The starting design was a 124-residue nanobody modelled against a PqqD family protein from a Methanophagales archaeon, with its three CDR loops resting on a mostly helical surface bordered by strands.

Target sequence: MAEVINKKGELAKNQDGTVVLVNEKEQAFQADEPIIAIWQMCDGTRTKEDISTIVIEQTSMTTEDAEKLVSDIIGKLKEVELVT

Starting nanobody: QVQLQESGGGLVQAGGSLRLSCATSTHLSRGYSMAWFRQAPGKEREFVAVLSLAFGLTDYANSVKNRFTISRDNAKNTVYLQMNSLKPEDTAVYYCAASRFMYLAIEEEDYDNWGQGTQVTVSS

Structure prediction before any mutation:
Amino acid sequence: MAEVINKKGELAKNQDGTVVLVNEKEQAFQADEPIIAIWQMCDGTRTKEDISTIVIEQTSMTTEDAEKLVSDIIGKLKEVELVT
Amino acid sequence: QVQLQESGGGLVQAGGSLRLSCATSTHLSRGYSMAWFRQAPGKEREFVAVLSLAFGLTDYANSVKNRFTISRDNAKNTVYLQMNSLKPEDTAVYYCAASRFMYLAIEEEDYDNWGQGTQVTVSS
């Protein structure tokens, strides 16, 4: 039942070395490293719940905080067409 | 500065297995990624595998996917590369690398800490 998430776009660097995520419409979005990592987790094999489990296991966040963070980040990535 | 030392290279027959180790001079925090690169004679150094310490994520070059596994021993300052089903084209000097990234970094230019390399030779 759970839907897997597929990242879209690519990781790129500006001339000054700033890392950005570029969607298929060539729009660039500067992102913090944790957001980039979560975007990379969206490899077509993981649901939002799978990603939350990784965050819970790899940080000291509570389940509630990790699930909200992941949901918020995925939502924003969908809005800018960096995931499907 | 983090010092890296590879070990475990050698001569192995095609179809065989080998495990490389990369010891770090100090414990690396979760803000690091660790990678293996390799360089065959006359070729440019190429990406092999990466492990993000922040999230335990891994990625692999297509040429080694499903044959090689990168891992870390939590109790040691050591990252491993398990190489199975080795082919003559895997012959190269294998380098361990580290840099401060929480995400998977696969470009040689992303890495600023390098070991001296260990030779792997796969004979037919």

In CDR1, the binder's Arg30 hydrogen-bonded to the backbone of target Gln58. CDR2 covered a hydrophobic patch on the helices, with Phe55 against target Ala37, Met41 and Ile54, and Leu57 against Met41. In CDR3, Met102 lay over target Glu33 and Pro34 and made a backbone hydrogen bond to Glu33, while Tyr103 sat among target Leu11, Glu33, Ile36 and Ala37. Further along that loop, Leu104 made a backbone hydrogen bond to target Gln40, and Asp110 formed a salt bridge with target Lys13.

All structures and binding effects here were computed, and confirming them would take experiments. Each mutant was built on the best design so far, the incumbent, and compared with it.

The L57V mutant's engagement with the target likely faded. Leu57 in CDR2 had rested on target Met41, and with valine there the complex could not be modelled reliably. Valine is shorter and branches right next to the backbone, so it may have fitted this spot less well, though no dependable structure was available to show how.

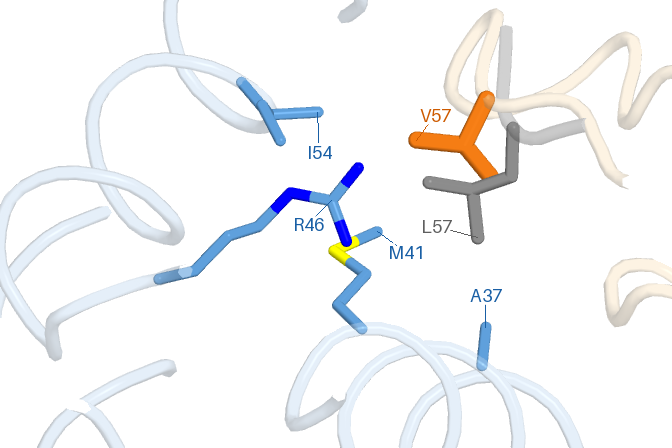
L57V near target Ala37, Met41, Arg46 and Ile54, with the old side chain in gray, the new one in orange and target residues in blue. Throughout, dashed lines are the polar contacts of just the one model drawn; the description keeps to bonds found in a majority of the models.

A note on L57T: predicted binding stayed about where it was. Threonine kept the contact with target Met41 that leucine had made. It has nearly the same shape as valine, so length and branching alone could not account for the previous result, and the contacts left the difference unexplained. With no clear gain, Leu57 stayed.

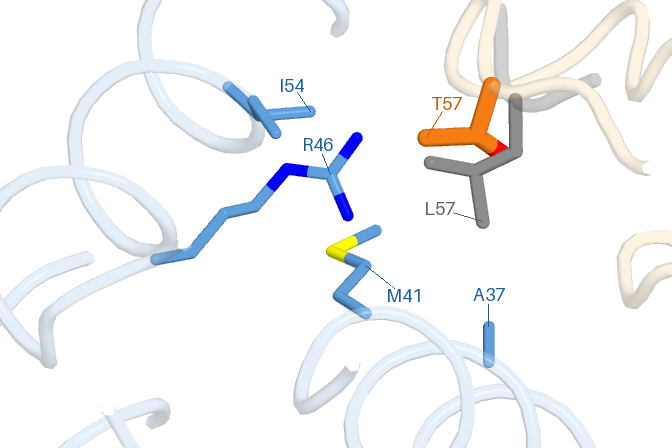
L57T, shown with target Ala37, Met41, Arg46 and Ile54.

The takeaway for G56R was that modelled binding deteriorated. Gly56 in CDR2 had only grazed target Gln58, and the arginine mutant had no trustworthy placement on the target. Glycine takes up little room and allows backbone angles that other residues resist, so a long, charged side chain may have crowded the interface or distorted the loop between the binder's Phe55 and Leu57.

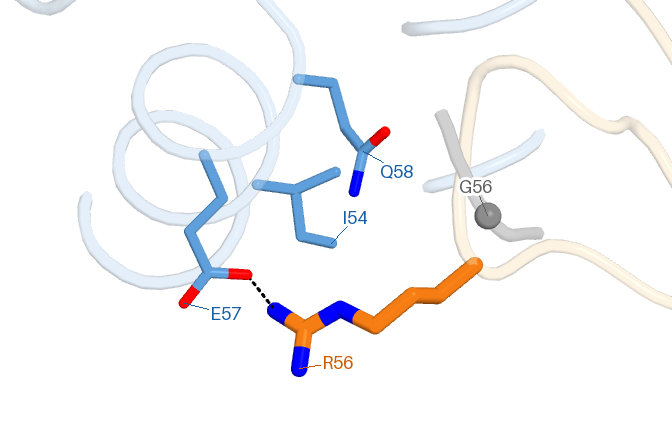
G56R beside target Ile54, Glu57 and Gln58.

The L104P mutant was predicted to engage the target less strongly than the incumbent did. Leu104 in CDR3 had made a backbone hydrogen bond to target Gln40, and with proline the binding mode became uncertain. Proline lacks an amide hydrogen and restricts the main chain, either of which could have upset a contact made through the backbone.

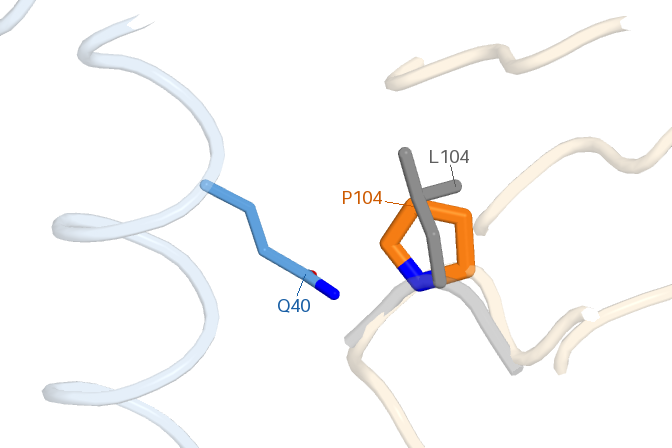
L104P laid onto the incumbent's pose, with target Gln40 drawn.

With Y103E, engagement with the target likely weakened. The binder's Tyr103 had spanned target Leu11 on a strand and Glu33, Ile36 and Ala37 on a helix, whereas the mutant gave no convincing complex. Glutamate probably suited the site poorly because it offered no ring to those nonpolar side chains and brought a negative charge close to target Glu33.

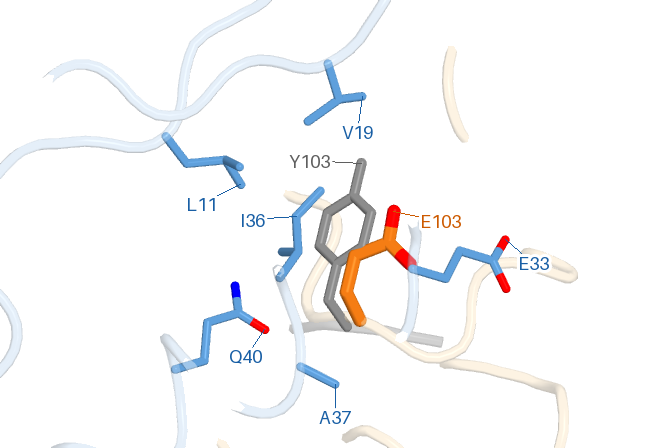
Y103E among target Leu11, Val19, Glu33, Ile36, Ala37 and Gln40.

On L53F, predicted binding went up. Leu53 in CDR2 had only brushed target Gln58, and phenylalanine made no lasting contact of its own. The differences appeared elsewhere: binder Leu57 gained target Ala37, while binder Tyr103 left Ala37 and picked up target Val19. The larger ring may therefore have acted indirectly, by adjusting how the loops sat. L53F was carried forward.

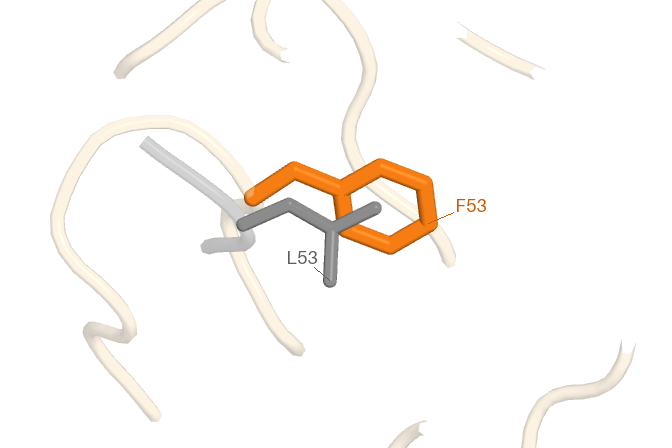
L53F, with no target residue close enough to be drawn.

For F101G, the upshot was poorer predicted binding. This CDR3 position was only marginally in touch with target Glu33, both before and after, but binder Leu57 lost its contact with target Ala37. Replacing a large ring with glycine removes bulk and frees the backbone, so Phe101 may have been helping to hold the binding loops in shape.

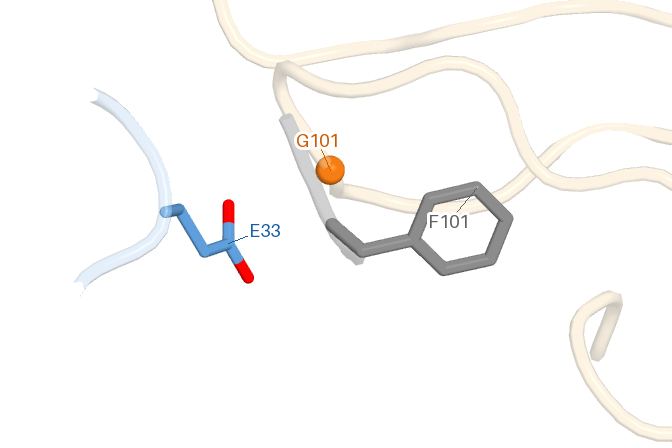
F101G next to target Glu33.

The F55T mutant was computed to engage the target far less strongly than the incumbent did. Phe55 in CDR2 had nestled against target Ala37, Met41 and Ile54, and no reliable arrangement emerged with threonine. A small, partly polar side chain presumably could not cover a hydrophobic patch that had accommodated a whole phenyl ring.

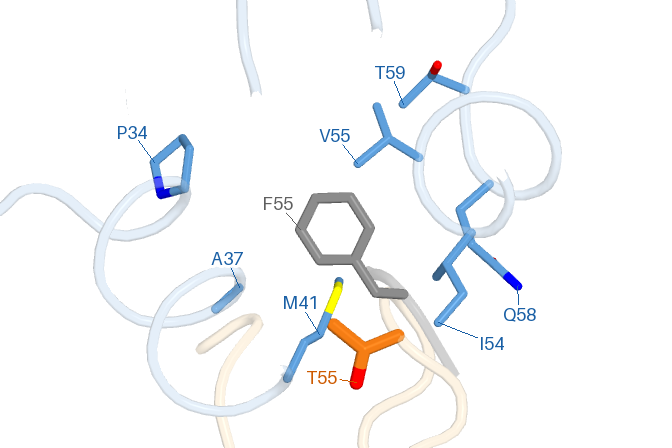
F55T with nearby target residues, including Ala37, Met41, Ile54 and Val55.

The S52A mutant's hold on the target likely tightened. Neither serine nor alanine at this CDR2 position made a persistent target contact, but binder Phe55 shifted from target Ile54 to Val55. Removing the hydroxyl may have let the loop settle differently, although that exchange of neighbours did not by itself explain the gain. The incumbent became L53F+S52A.

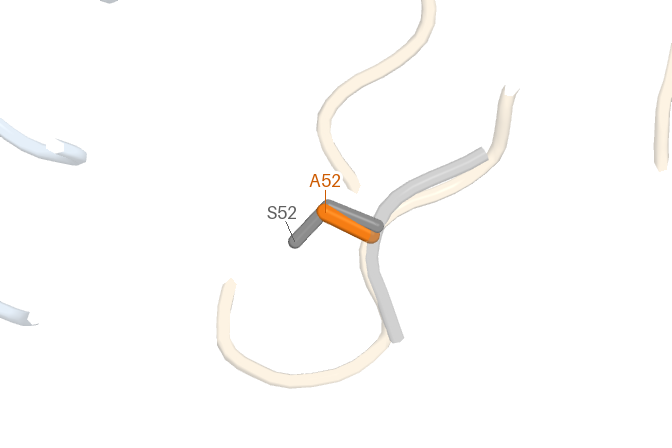
S52A, with no target residue within drawing range.

As for M102L, predicted binding went down sharply. Leucine kept both the backbone hydrogen bond to target Glu33 and the contacts with Glu33 and Pro34. Around it, binder Phe55 regained target Ile54, binder Leu57 lost target Ala37, and binder Tyr103 traded target Val19 for Ala37 and Gln40. This partly reversed the rearrangement seen with L53F, suggesting that a branched side chain could not lie as slender, flexible methionine had.

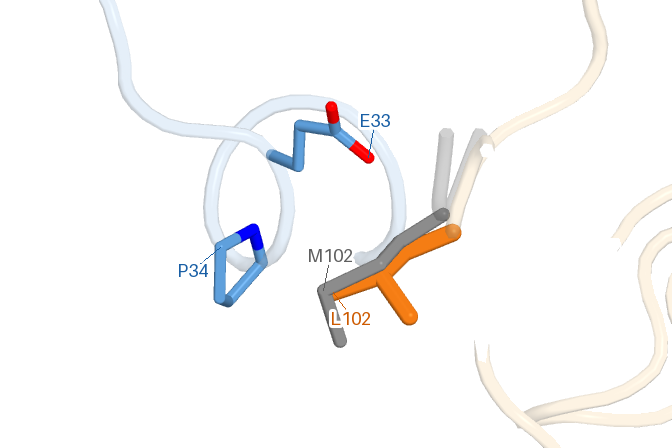
M102L against target Glu33 and Pro34.

The takeaway for D110Y was that computed binding improved. Asp110 in CDR3 gave up its salt bridge with target Lys13, and tyrosine instead lay against target Leu11 and Lys13. Binder Glu109 also gained a backbone hydrogen bond to that lysine. An exposed salt bridge is often worth little because water competes for both charges, so a ring covering leucine and the hydrocarbon stem of lysine was plausibly the better trade. The incumbent became L53F+S52A+D110Y.

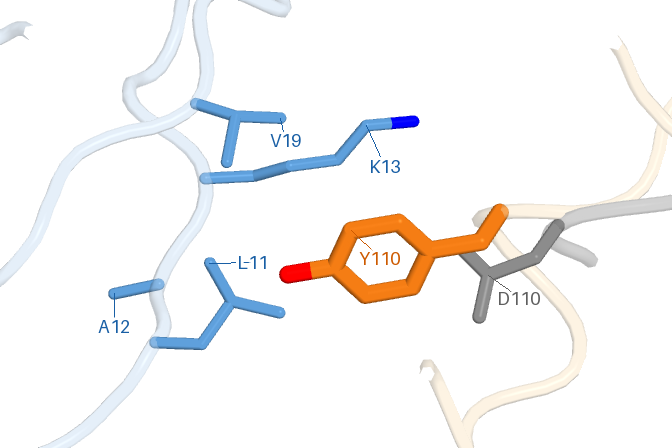
D110Y alongside target Leu11, Ala12, Lys13 and Val19.

The E109V mutant was expected to engage the target about as strongly as the incumbent did. Valine preserved the backbone hydrogen bond from this CDR3 position to target Lys13. That fitted a contact carried by the main chain, with the side chain's negative charge contributing little. Glu109 was retained.

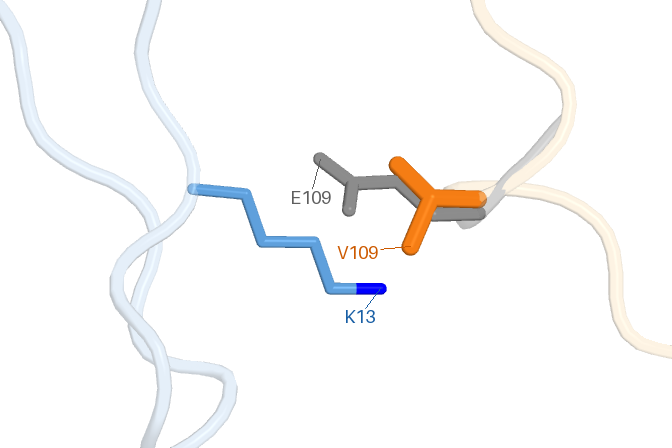
E109V beside target Lys13.

With Y103M, engagement likely fell a long way. Binder Tyr103 had been lodged among target Leu11, Val19, Glu33 and Ile36, and the methionine mutant could not be placed with any certainty. Since glutamate had also fared poorly here, charge was probably not the whole problem. The site seemed to favor the breadth and rigidity of tyrosine, which a flexible nonpolar chain did not replace.

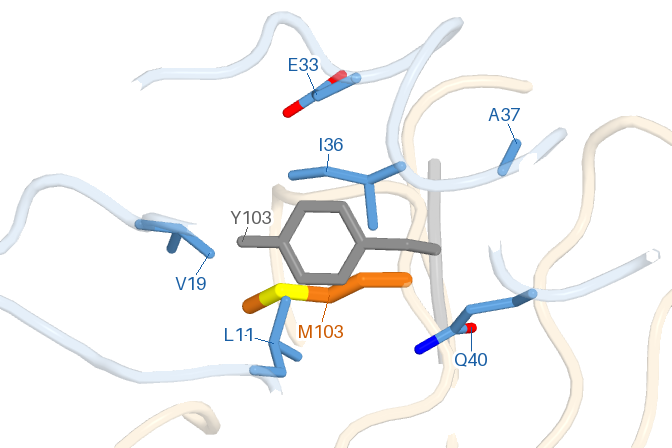
Y103M surrounded by target Leu11, Val19, Glu33, Ile36, Ala37 and Gln40.

A note on L57P: modelled binding dropped steeply. Binder Leu57 had been touching target Ala37 and Met41, and proline left no well-defined complex. Threonine had been tolerated in the starting design and valine had cost less there, so the size of this loss pointed to proline's constraint on the CDR2 backbone, beyond the simple removal of leucine.

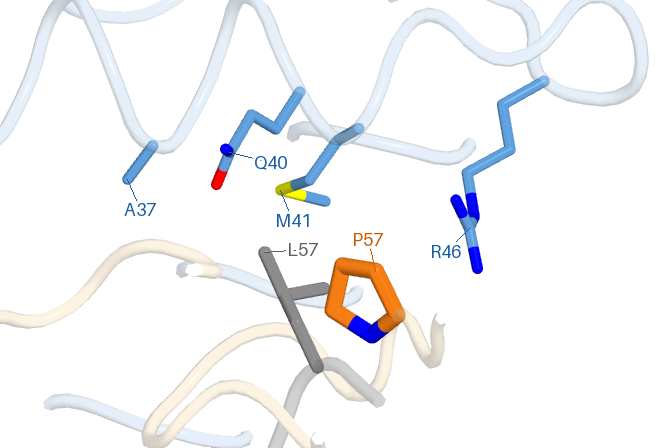
L57P near target Ala37, Gln40, Met41 and Arg46.

For M102I, the upshot was a large deterioration in predicted binding. Isoleucine kept the backbone hydrogen bond to target Glu33, still lay on Glu33 and Pro34, and even reached target Ala37. The contacts thus did not explain the loss. Branching beside the backbone may have strained CDR3, and touching more of the target evidently did not guarantee a better fit.

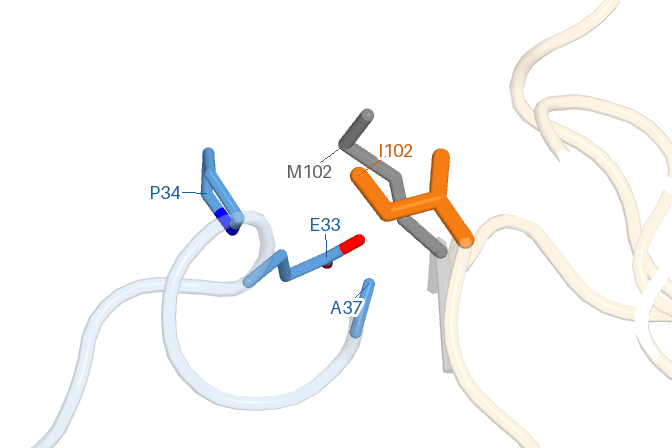
M102I with target Glu33, Pro34 and Ala37.

The R30Y mutant was predicted to hold the target less firmly than the incumbent did. Arg30 in CDR1 had hydrogen-bonded to the backbone of target Gln58, while tyrosine found no consistent partner. That glutamine lies at the end of a helix, where exposed carbonyls tend to welcome a long, positively charged donor, and tyrosine was probably a poor stand-in.

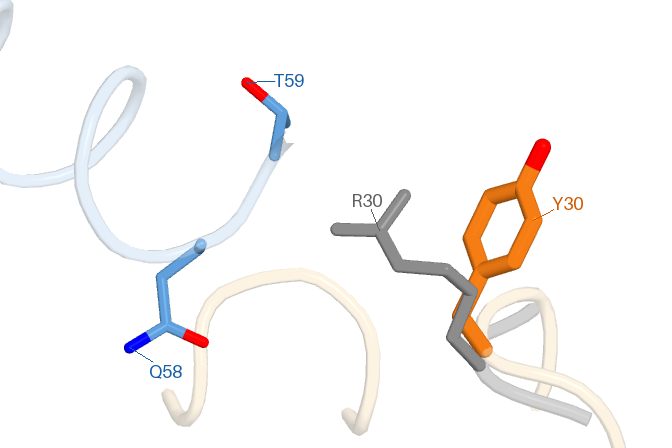
R30Y near target Gln58 and Thr59.

When F55T was tried again, now on L53F+S52A+D110Y, engagement likely faded severely. In this incumbent the binder's Phe55 reached target Ala37, Met41, Ile54, Val55 and Gln58, and threonine once more gave no credible bound structure. The substitutions adopted in between had apparently not reduced the dependence on that ring.

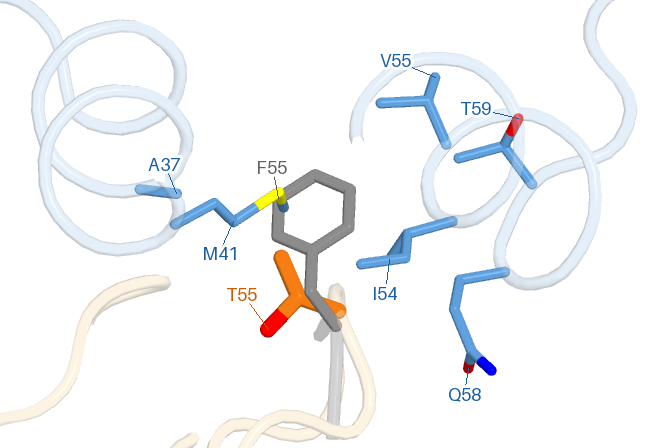
F55T among target Ala37, Met41, Ile54, Val55, Gln58 and Thr59.

On M102F, computed binding went down by a wide margin. Phenylalanine made the same backbone hydrogen bond to target Glu33 and rested on Glu33 and Pro34 as methionine had, so the contacts offered no explanation. With leucine, isoleucine and phenylalanine all faring badly, a reasonable inference was that this position depended on methionine's unbranched, adaptable shape more than on hydrophobicity alone.

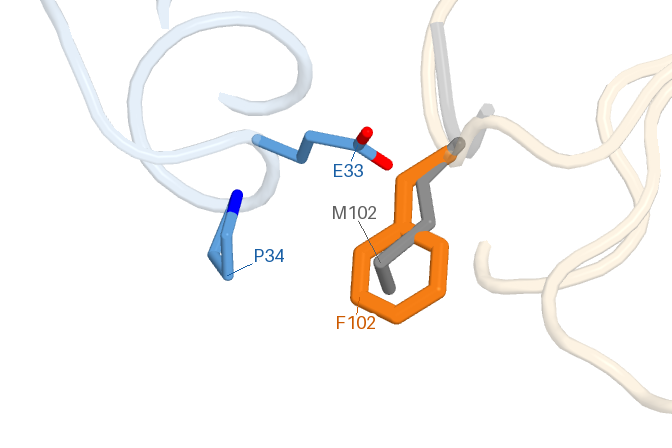
M102F over target Glu33 and Pro34.

The best design overall was S52A+L53F+D110Y, which had a confidently modelled interface and was predicted to bind far better than the start.

Final nanobody: QVQLQESGGGLVQAGGSLRLSCATSTHLSRGYSMAWFRQAPGKEREFVAVLAFAFGLTDYANSVKNRFTISRDNAKNTVYLQMNSLKPEDTAVYYCAASRFMYLAIEEEYYDNWGQGTQVTVSS

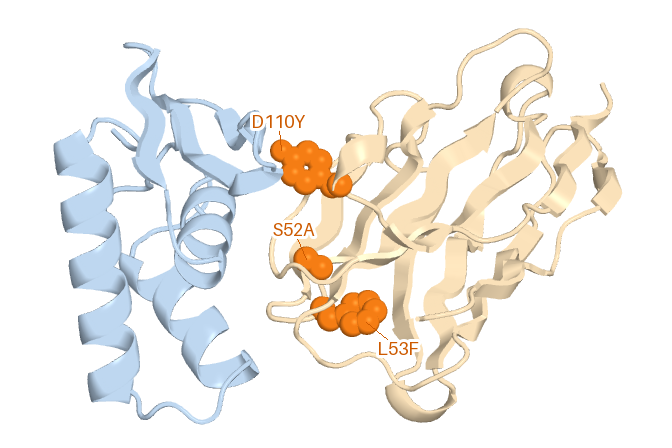
The whole final complex, with the target in pale blue, the binder in pale orange and the side chains that differ from the start as orange spheres.

For this target, the predictions favored a binder anchored by Phe55, Met102 and Tyr103. That meant an aromatic ring at 55 for the helical patch around target Ala37, Met41 and Ile54, a slim, flexible chain at 102 over target Glu33 and Pro34, and tyrosine at 103 between target Leu11, Val19 and Ile36. At the edges, they favored arginine at binder position 30 for the backbone of target Gln58, and tyrosine over aspartate at 110 for target Leu11 and Lys13. Behind the contact surface, the binder's Ala52, Phe53 and Phe101 were preferred, probably as support for the loops.

Binder positions 104 and 109 contributed backbone hydrogen bonds, and 109 accepted valine, while 57 accepted leucine or threonine but fared worse with valine. The substitutions the predictions argued against were proline at 57 or 104, arginine in place of Gly56, glycine at 101, tyrosine at 30, branched or aromatic replacements for Met102, and loss of the ring at 55 or 103.